# Fitting a minibinder to a ChsH2 zinc ribbon protein

How can one small protein cover a surface that mixes oily side chains with positively charged arginines? Nonpolar groups favor burial, while charges need water or a polar partner. This is the problem posed to a 91-residue minibinder by the ChsH2 rubredoxin-like zinc ribbon domain-containing protein from Chloroflexota.

Target sequence: MNDDFVTAGVNLQFHYAAGAAASRFLCALRDEQKIFGARCPECRRVLAPARSFCPRCFVETNEWLEVGPGGTLSAFVAPPFAQLLEPALTLALIQLDGADTAFVHRLGEFDAPMLRRGLRVAPVFAASRQGHILDLAYFKPVEFDNAHSI

Starting binder: GKKMKYIVETPYGVFPAPNEELADLIAQYLGLGSDDAYYIPVEKEEEYEKAEEEASLEAQLKRLKESDLSPEAKNVIANLLYMYENGEIEF

Structure prediction before any mutation:
Amino acid sequence: MNDDFVTAGVNLQFHYAAGAAASRFLCALRDEQKIFGARCPECRRVLAPARSFCPRCFVETNEWLEVGPGGTLSAFVAPPFAQLLEPALTLALIQLDGADTAFVHRLGEFDAPMLRRGLRVAPVFAASRQGHILDLAYFKPVEFDNAHSI
Amino acid sequence: GKKMKYIVETPYGVFPAPNEELADLIAQYLGLGSDDAYYIPVEKEEEYEKAEEEASLEAQLKRLKESDLSPEAKNVIANLLYMYENGEIEF
């Protein structure tokens, strides 16, 4: 099957270094608009994003499961320097529901004075998806979930 | 528990991390599309200090700039490094 080599034309930002879990994760973003993690068979942590190896236990993962899709904002930053990029990004650490590791991604559709740790966030997927991390375009605050959740 | 320090080995270089949570985040994003990033505990303070000297933000940004990652992936990783440098990732 030559699809992985042709993927370079679709996903020029990434070489095809992905293992099975990373491929499952990226395919789920592209094809299903779902976020997957991987369970470590030793420490039992659910690693998000899914990885083929547990970095703590250094063992292969072989159980992949959906996490999120929502999460809780645990940290965020907008860099004060225009060092590399326009437009500037607000980067967040997100605790995805069902995951045991933090997930780092960009924020969008937010009111900056309202950002605080503990806010609930939900993913926004790109309309045109190509098999890379930015198929998950950003996370956004959900205005009513945190106020009305039990 | 214990305040273990870590070295994160990645295809883009070796990065120090003062705790497991940051090491894991660095490995997640610097191993983007790859399973070759991982972290190991550091037993000697000298090894951590040496890695820290070699992994300055400027040096890490240079390595990132020279990579063939997309501009958006580079931006995410650069902001992660910035969060680390500014203490936004504390546990």

All structures and binding outcomes here are computed predictions, not measurements. Each variant is compared with the working design, the best so far. Residues belong to the binder unless identified as the target's.

## 1. Positions 24 and 79

D24 in helix 1 grazes target R45, P55 and T101; N79 in helix 4 rests on target P79. What follows from D to K at position 24 and N to I at position 79?

Prediction: The variant ranks worse and cannot be placed reliably. Lysine may repel target R45, or branched isoleucine may fit poorly; neither effect is isolated.

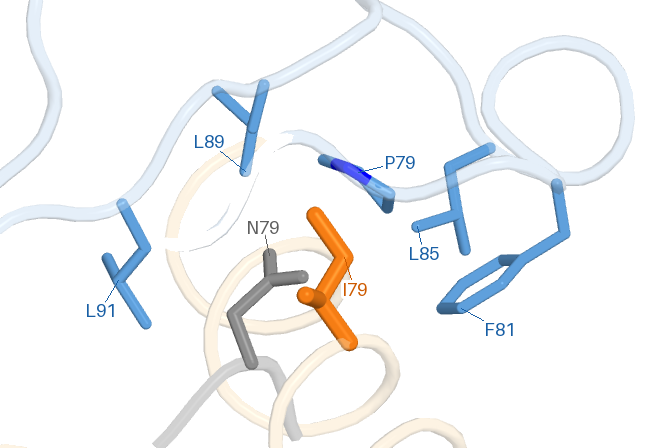
N to I at position 79, with the old side chain gray, the new orange, and target P79, F81 and L91 blue. In every panel, a dashed line is a polar contact in that particular model; a bond that most other predictions lack is treated as absent in the text.

## 2. Position 80

L80 in helix 4 just reaches target L91 and V104. How does L to F at position 80 fare?

Prediction: Predicted binding is essentially unchanged, so leucine stays. The ring settles against target V104, while E20 and N75 gain contacts elsewhere. There seems to be room for bulk, but little reward.

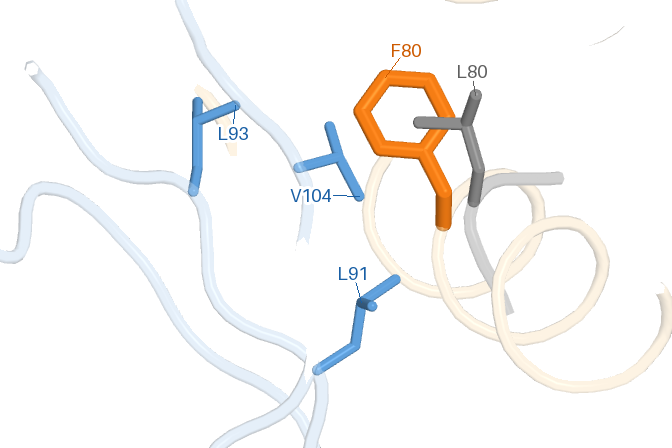
L to F at position 80, beside target L91, L93 and V104.

## 3. Positions 34 and 82

Loop residue S34 brushes target R51; Y82 in helix 4 lies against target P80 and F81. What about S to N at position 34 with Y to R at position 82?

Prediction: The pair ranks about level and is not kept. In a shifted pose, N34 skims target A18, and R82 skims target A82 and Q83. New packing between D24 and target T101 may help offset the lost ring.

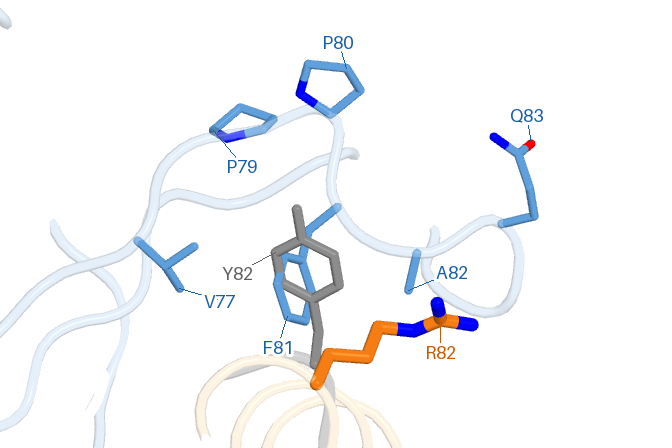
Y to R at position 82, near target P80, F81, A82 and Q83.

## 4. Position 75

N75 in helix 4 sits against target L85 and L89. What does N to D at position 75 do?

Prediction: Predicted binding is reduced, and no dependable pose emerges. Aspartate matches asparagine in size, so the likely cost is placing a charge against leucines.

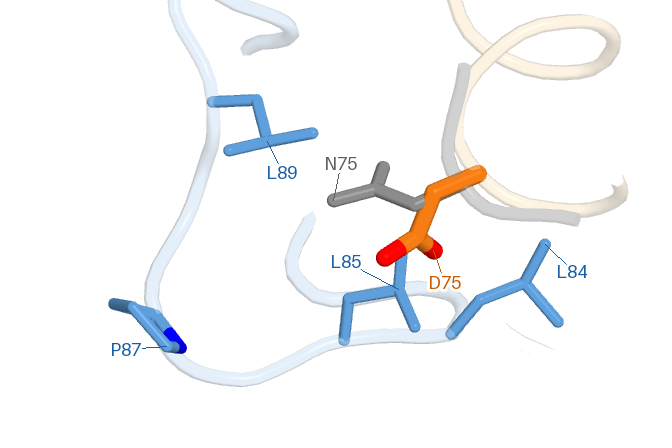
N to D at position 75, overlaid on the earlier pose near target L85 and L89.

## 5. Position 75 again

Beside the same target leucines, what happens with N to A at position 75?

Prediction: The mutation is predicted to be tolerated, but is not adopted. Alanine keeps only a faint contact with target L85, suggesting that the amide contributes little.

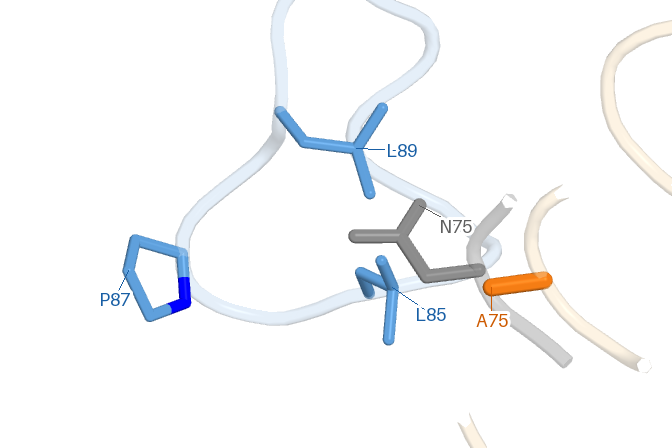
N to A at position 75, with target L85, P87 and L89.

## 6. Positions 33 and 39

Loop residue G33 grazes target A17 and A18; Y39 in strand 3 leans on target P55 and R56. How do G to W at position 33 and Y to W at position 39 fare?

Prediction: The ranking is about the same, and the working design stands. The binder shifts, with W33 against target H132, I133 and L134, and W39 against target F14 and P55. New salt bridges form, but A37 loses its backbone hydrogen bond to target R51; gains and losses may cancel.

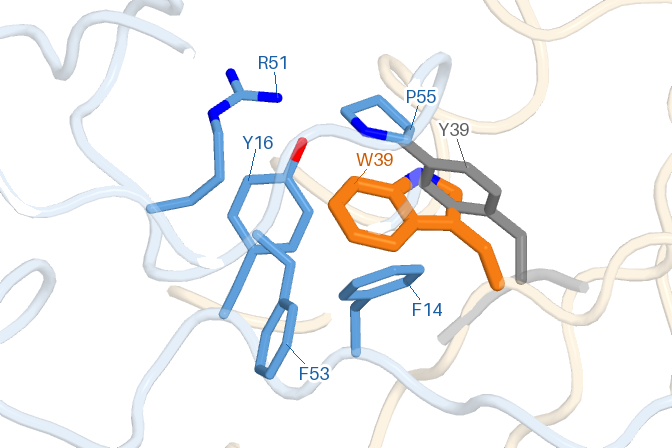
Y to W at position 39 near target F14 and P55, with the old binder overlaid on the new pose.

## 7. Positions 24 and 75

D24 only just reaches target R45, P55 and T101, while N75 contacts target L85 and L89. What comes of D to E at position 24 with N to S at position 75?

Prediction: Computed binding is about unchanged, and neither is retained. The longer E24 forms a salt bridge with target R45 and meets target T101, while S75 loosens against the leucines. The added bridge apparently does not guarantee a gain.

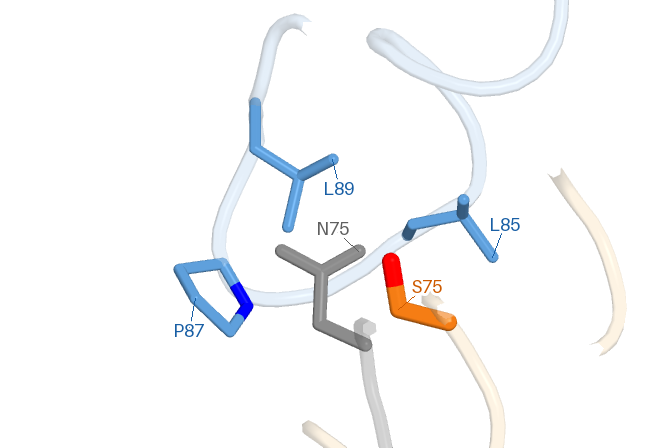
N to S at position 75, beside target L85, P87 and L89.

## 8. Positions 39 and 88

Y39 contacts target P55 and R56, and loop residue E88 brushes target V77. What about Y to F at position 39 with E to R at position 88?

Prediction: The variant ranks alongside the working design without replacing it. Its pose is uncertain, so contacts cannot explain the result.

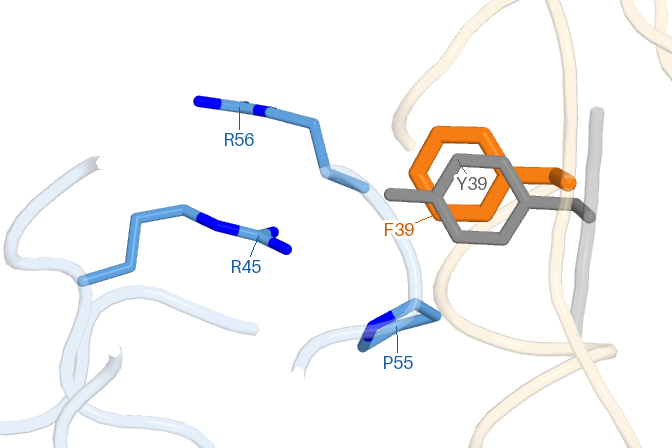
Y to F at position 39, with target R45, P55 and R56.

## 9. Positions 28 and 80

Q28 in helix 1 rests on target P49; L80 grazes target L91 and V104. Where do Q to R at position 28 and L to M at position 80 leave the design?

Prediction: It scores below the working design, with no trustworthy pose. An arginine near target R51 could be repelled, though methionine may share the blame.

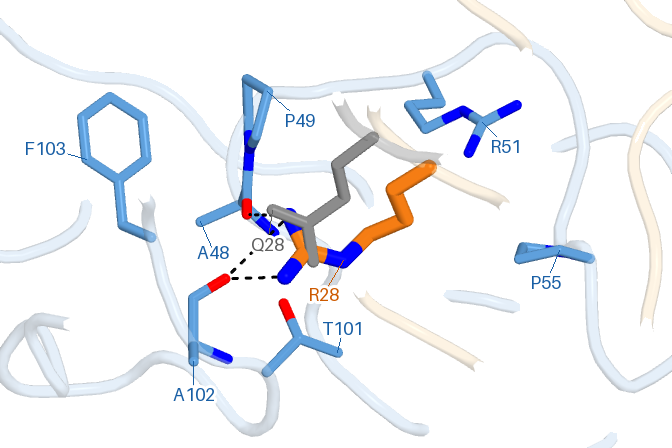
Q to R at position 28, near target P49, R51 and P55.

## 10. Positions 38 and 73

Y38 in strand 3 lies against target F58; A73 in helix 4 has no stable target partner. What follows from Y to L at position 38 and A to G at position 73?

Prediction: The pair is predicted to be tolerated, but is not carried forward. The pose moves, bringing L38 onto target Q13. Target R51 trades its hydrogen bond with A37 for a salt bridge with D24, perhaps an even exchange.

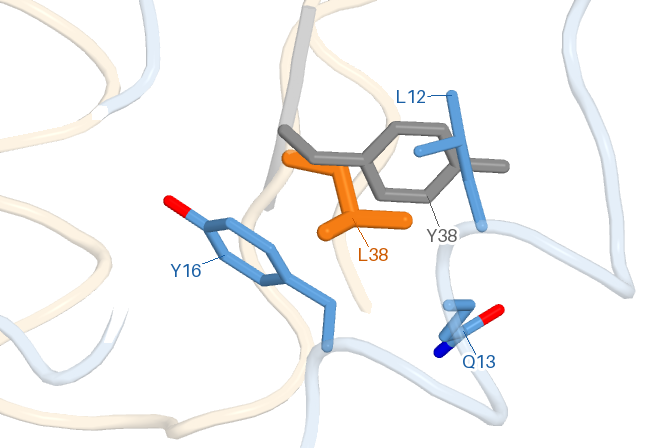
Y to L at position 38 near target L12, Q13 and Y16, with the old binder overlaid on the new pose.

## 11. Positions 27 and 29

In helix 1, the A27 backbone hydrogen-bonds to target R51, while Y29 touches target V104 and hydrogen-bonds to its backbone. How do A to R at position 27 and Y to F at position 29 fare?

Prediction: The variant ranks lower, and its placement is unresolved. Repulsion from target R51 and loss of the tyrosine hydroxyl are both plausible causes.

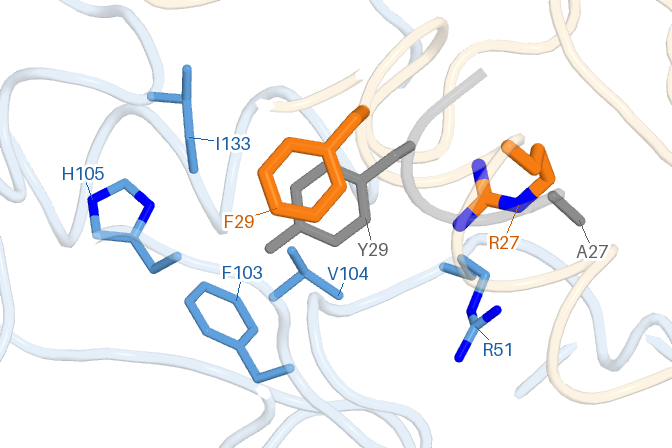
A to R at position 27 and Y to F at position 29, with target R51 and V104.

## 12. Position 79

N79 holds a polar amide against target P79. What does N to A at position 79 do?

Prediction: The variant ranks better and becomes the working design. Alanine lightly touches target V77 and L91. The binder shifts, D24 bridges to target R51, and several contacts lapse, including the A37 hydrogen bond. A small nonpolar group probably lets helix 4 settle more comfortably, consistent with the earlier setback involving bulkier isoleucine.

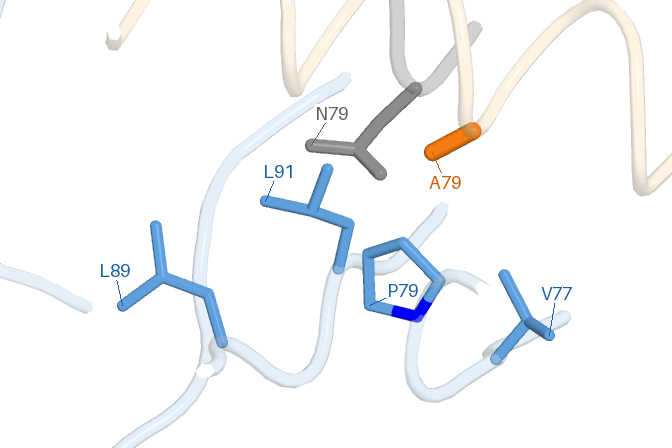
N to A at position 79, among target V77, P79, L89 and L91.

## 13. Positions 24 and 32

D24 now pairs with target R51, and loop residue L32 has no persistent target contact. What comes of D to E at position 24 with L to I at position 32?

Prediction: Predicted binding is improved, and both mutations are kept. E24 bridges to target R45 and rests on target P55, I32 nestles among target L26, P49 and I133, and A37 regains its hydrogen bond. Since E24 brought no gain in variant 7, isoleucine's nonpolar fit or the A79 background may matter.

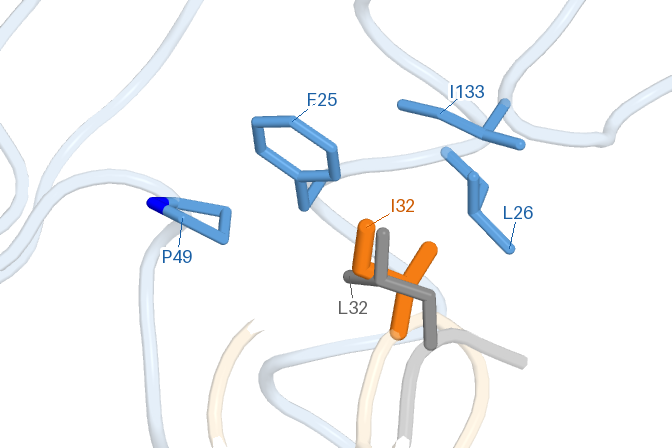
L to I at position 32, among target F25, L26, P49 and I133.

## 14. Positions 72 and 83

In helix 4, E72 pairs with target R106 and touches target L134; M83 lies among target F76, V77, A92 and L93. What about E to K at position 72 with M to P at position 83?

Prediction: The variant scores far below the working design and lacks a reliable pose. Charge reversal probably breaks the salt bridge, while proline could distort the helix and forfeit methionine's packing.

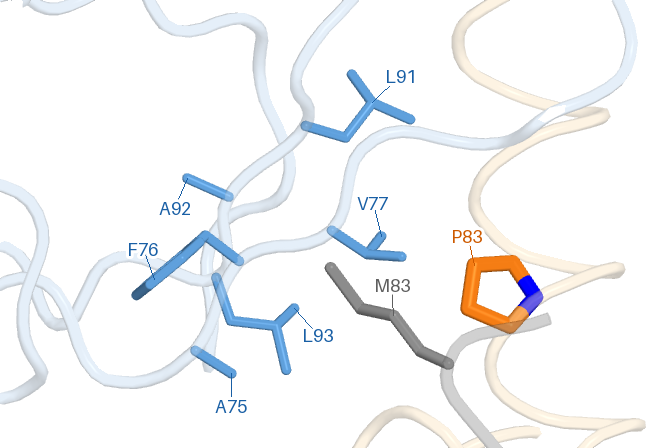
M to P at position 83, beside target F76, V77, A92 and L93.

## 15. Positions 34 and 61

S34 now skims target A18, G19 and A22; L61 in helix 3 grazes target L84. How do S to L at position 34 and L to I at position 61 fare?

Prediction: The pair is predicted to be severely damaging. I61 sits against target L84, while L34 finds no lasting partner. These contacts do not explain so large a drop.

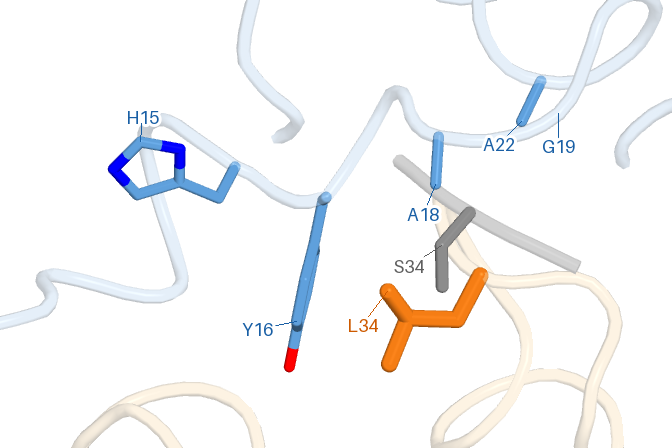
S to L at position 34, near target A18, G19 and A22.

## 16. Positions 17 and 90

Loop residues A17 and E90 make no consistent target contact. What follows from A to M at position 17 and E to K at position 90?

Prediction: The variant ranks higher, and both mutations are kept. M17 still lacks a target partner, and K90 approaches the like charge of target R117, so neither directly explains the gain. The benefit may be indirect: E24 adds a salt bridge to target R56 and Q28 meets target P55, although Y29 loses its packing against target V104.

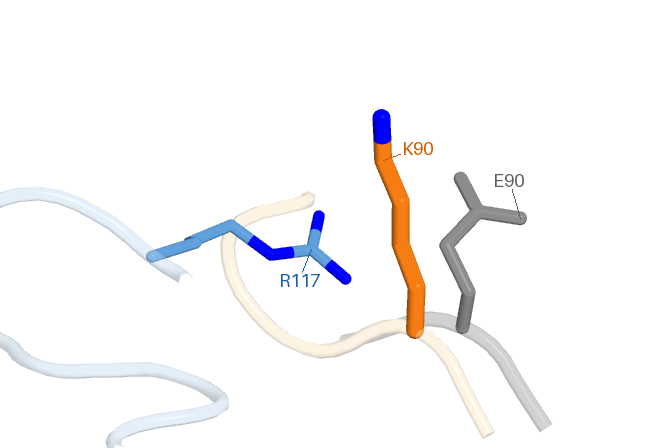
E to K at position 90, with target R117.

## What the predictions favor

Variant 16 is the overall best, ranking far better than the start, with a confidently modelled interface. It carries M17, E24, I32, A79 and K90.

Final binder: GKKMKYIVETPYGVFPMPNEELAELIAQYLGIGSDDAYYIPVEKEEEYEKAEEEASLEAQLKRLKESDLSPEAKNVIAALLYMYENGEIKF

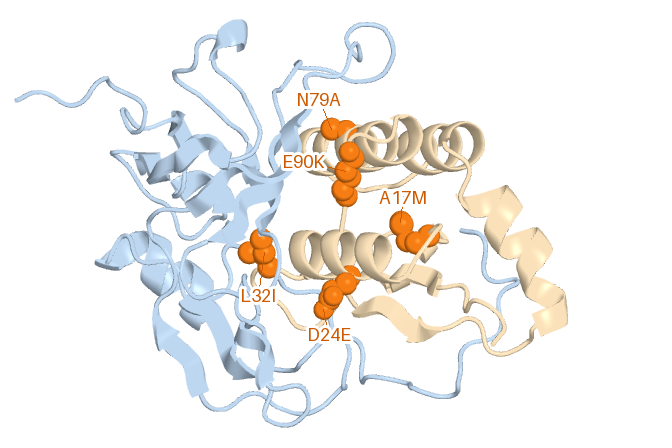
The final complex, with the target pale blue, the binder pale orange and side chains changed from the start as orange spheres.

The predictions favor acidic and polar partners for the target's arginines. E20 and E24 pair with target R56, E24 also reaches target R45, and Q28 and nearby backbone groups hydrogen-bond to target R51.

Elsewhere they favor fitted nonpolar side chains: L25 against target L93 and V104, I32 against target L26 and I133, and Y38 against target F53 and F58. Helix 4 covers the target surface around V77, P79 and L91 using V76, L80, Y82, M83 and a small alanine at 79, the only gain isolated to one mutation.

They disfavor aspartate at 75, where small neutral residues are tolerated. Paired mutations also suggest, less certainly, avoiding positive charge at 24, 27, 28 and 72, phenylalanine at 29, isoleucine at 79, proline at 83, and leucine at 34 together with isoleucine at 61.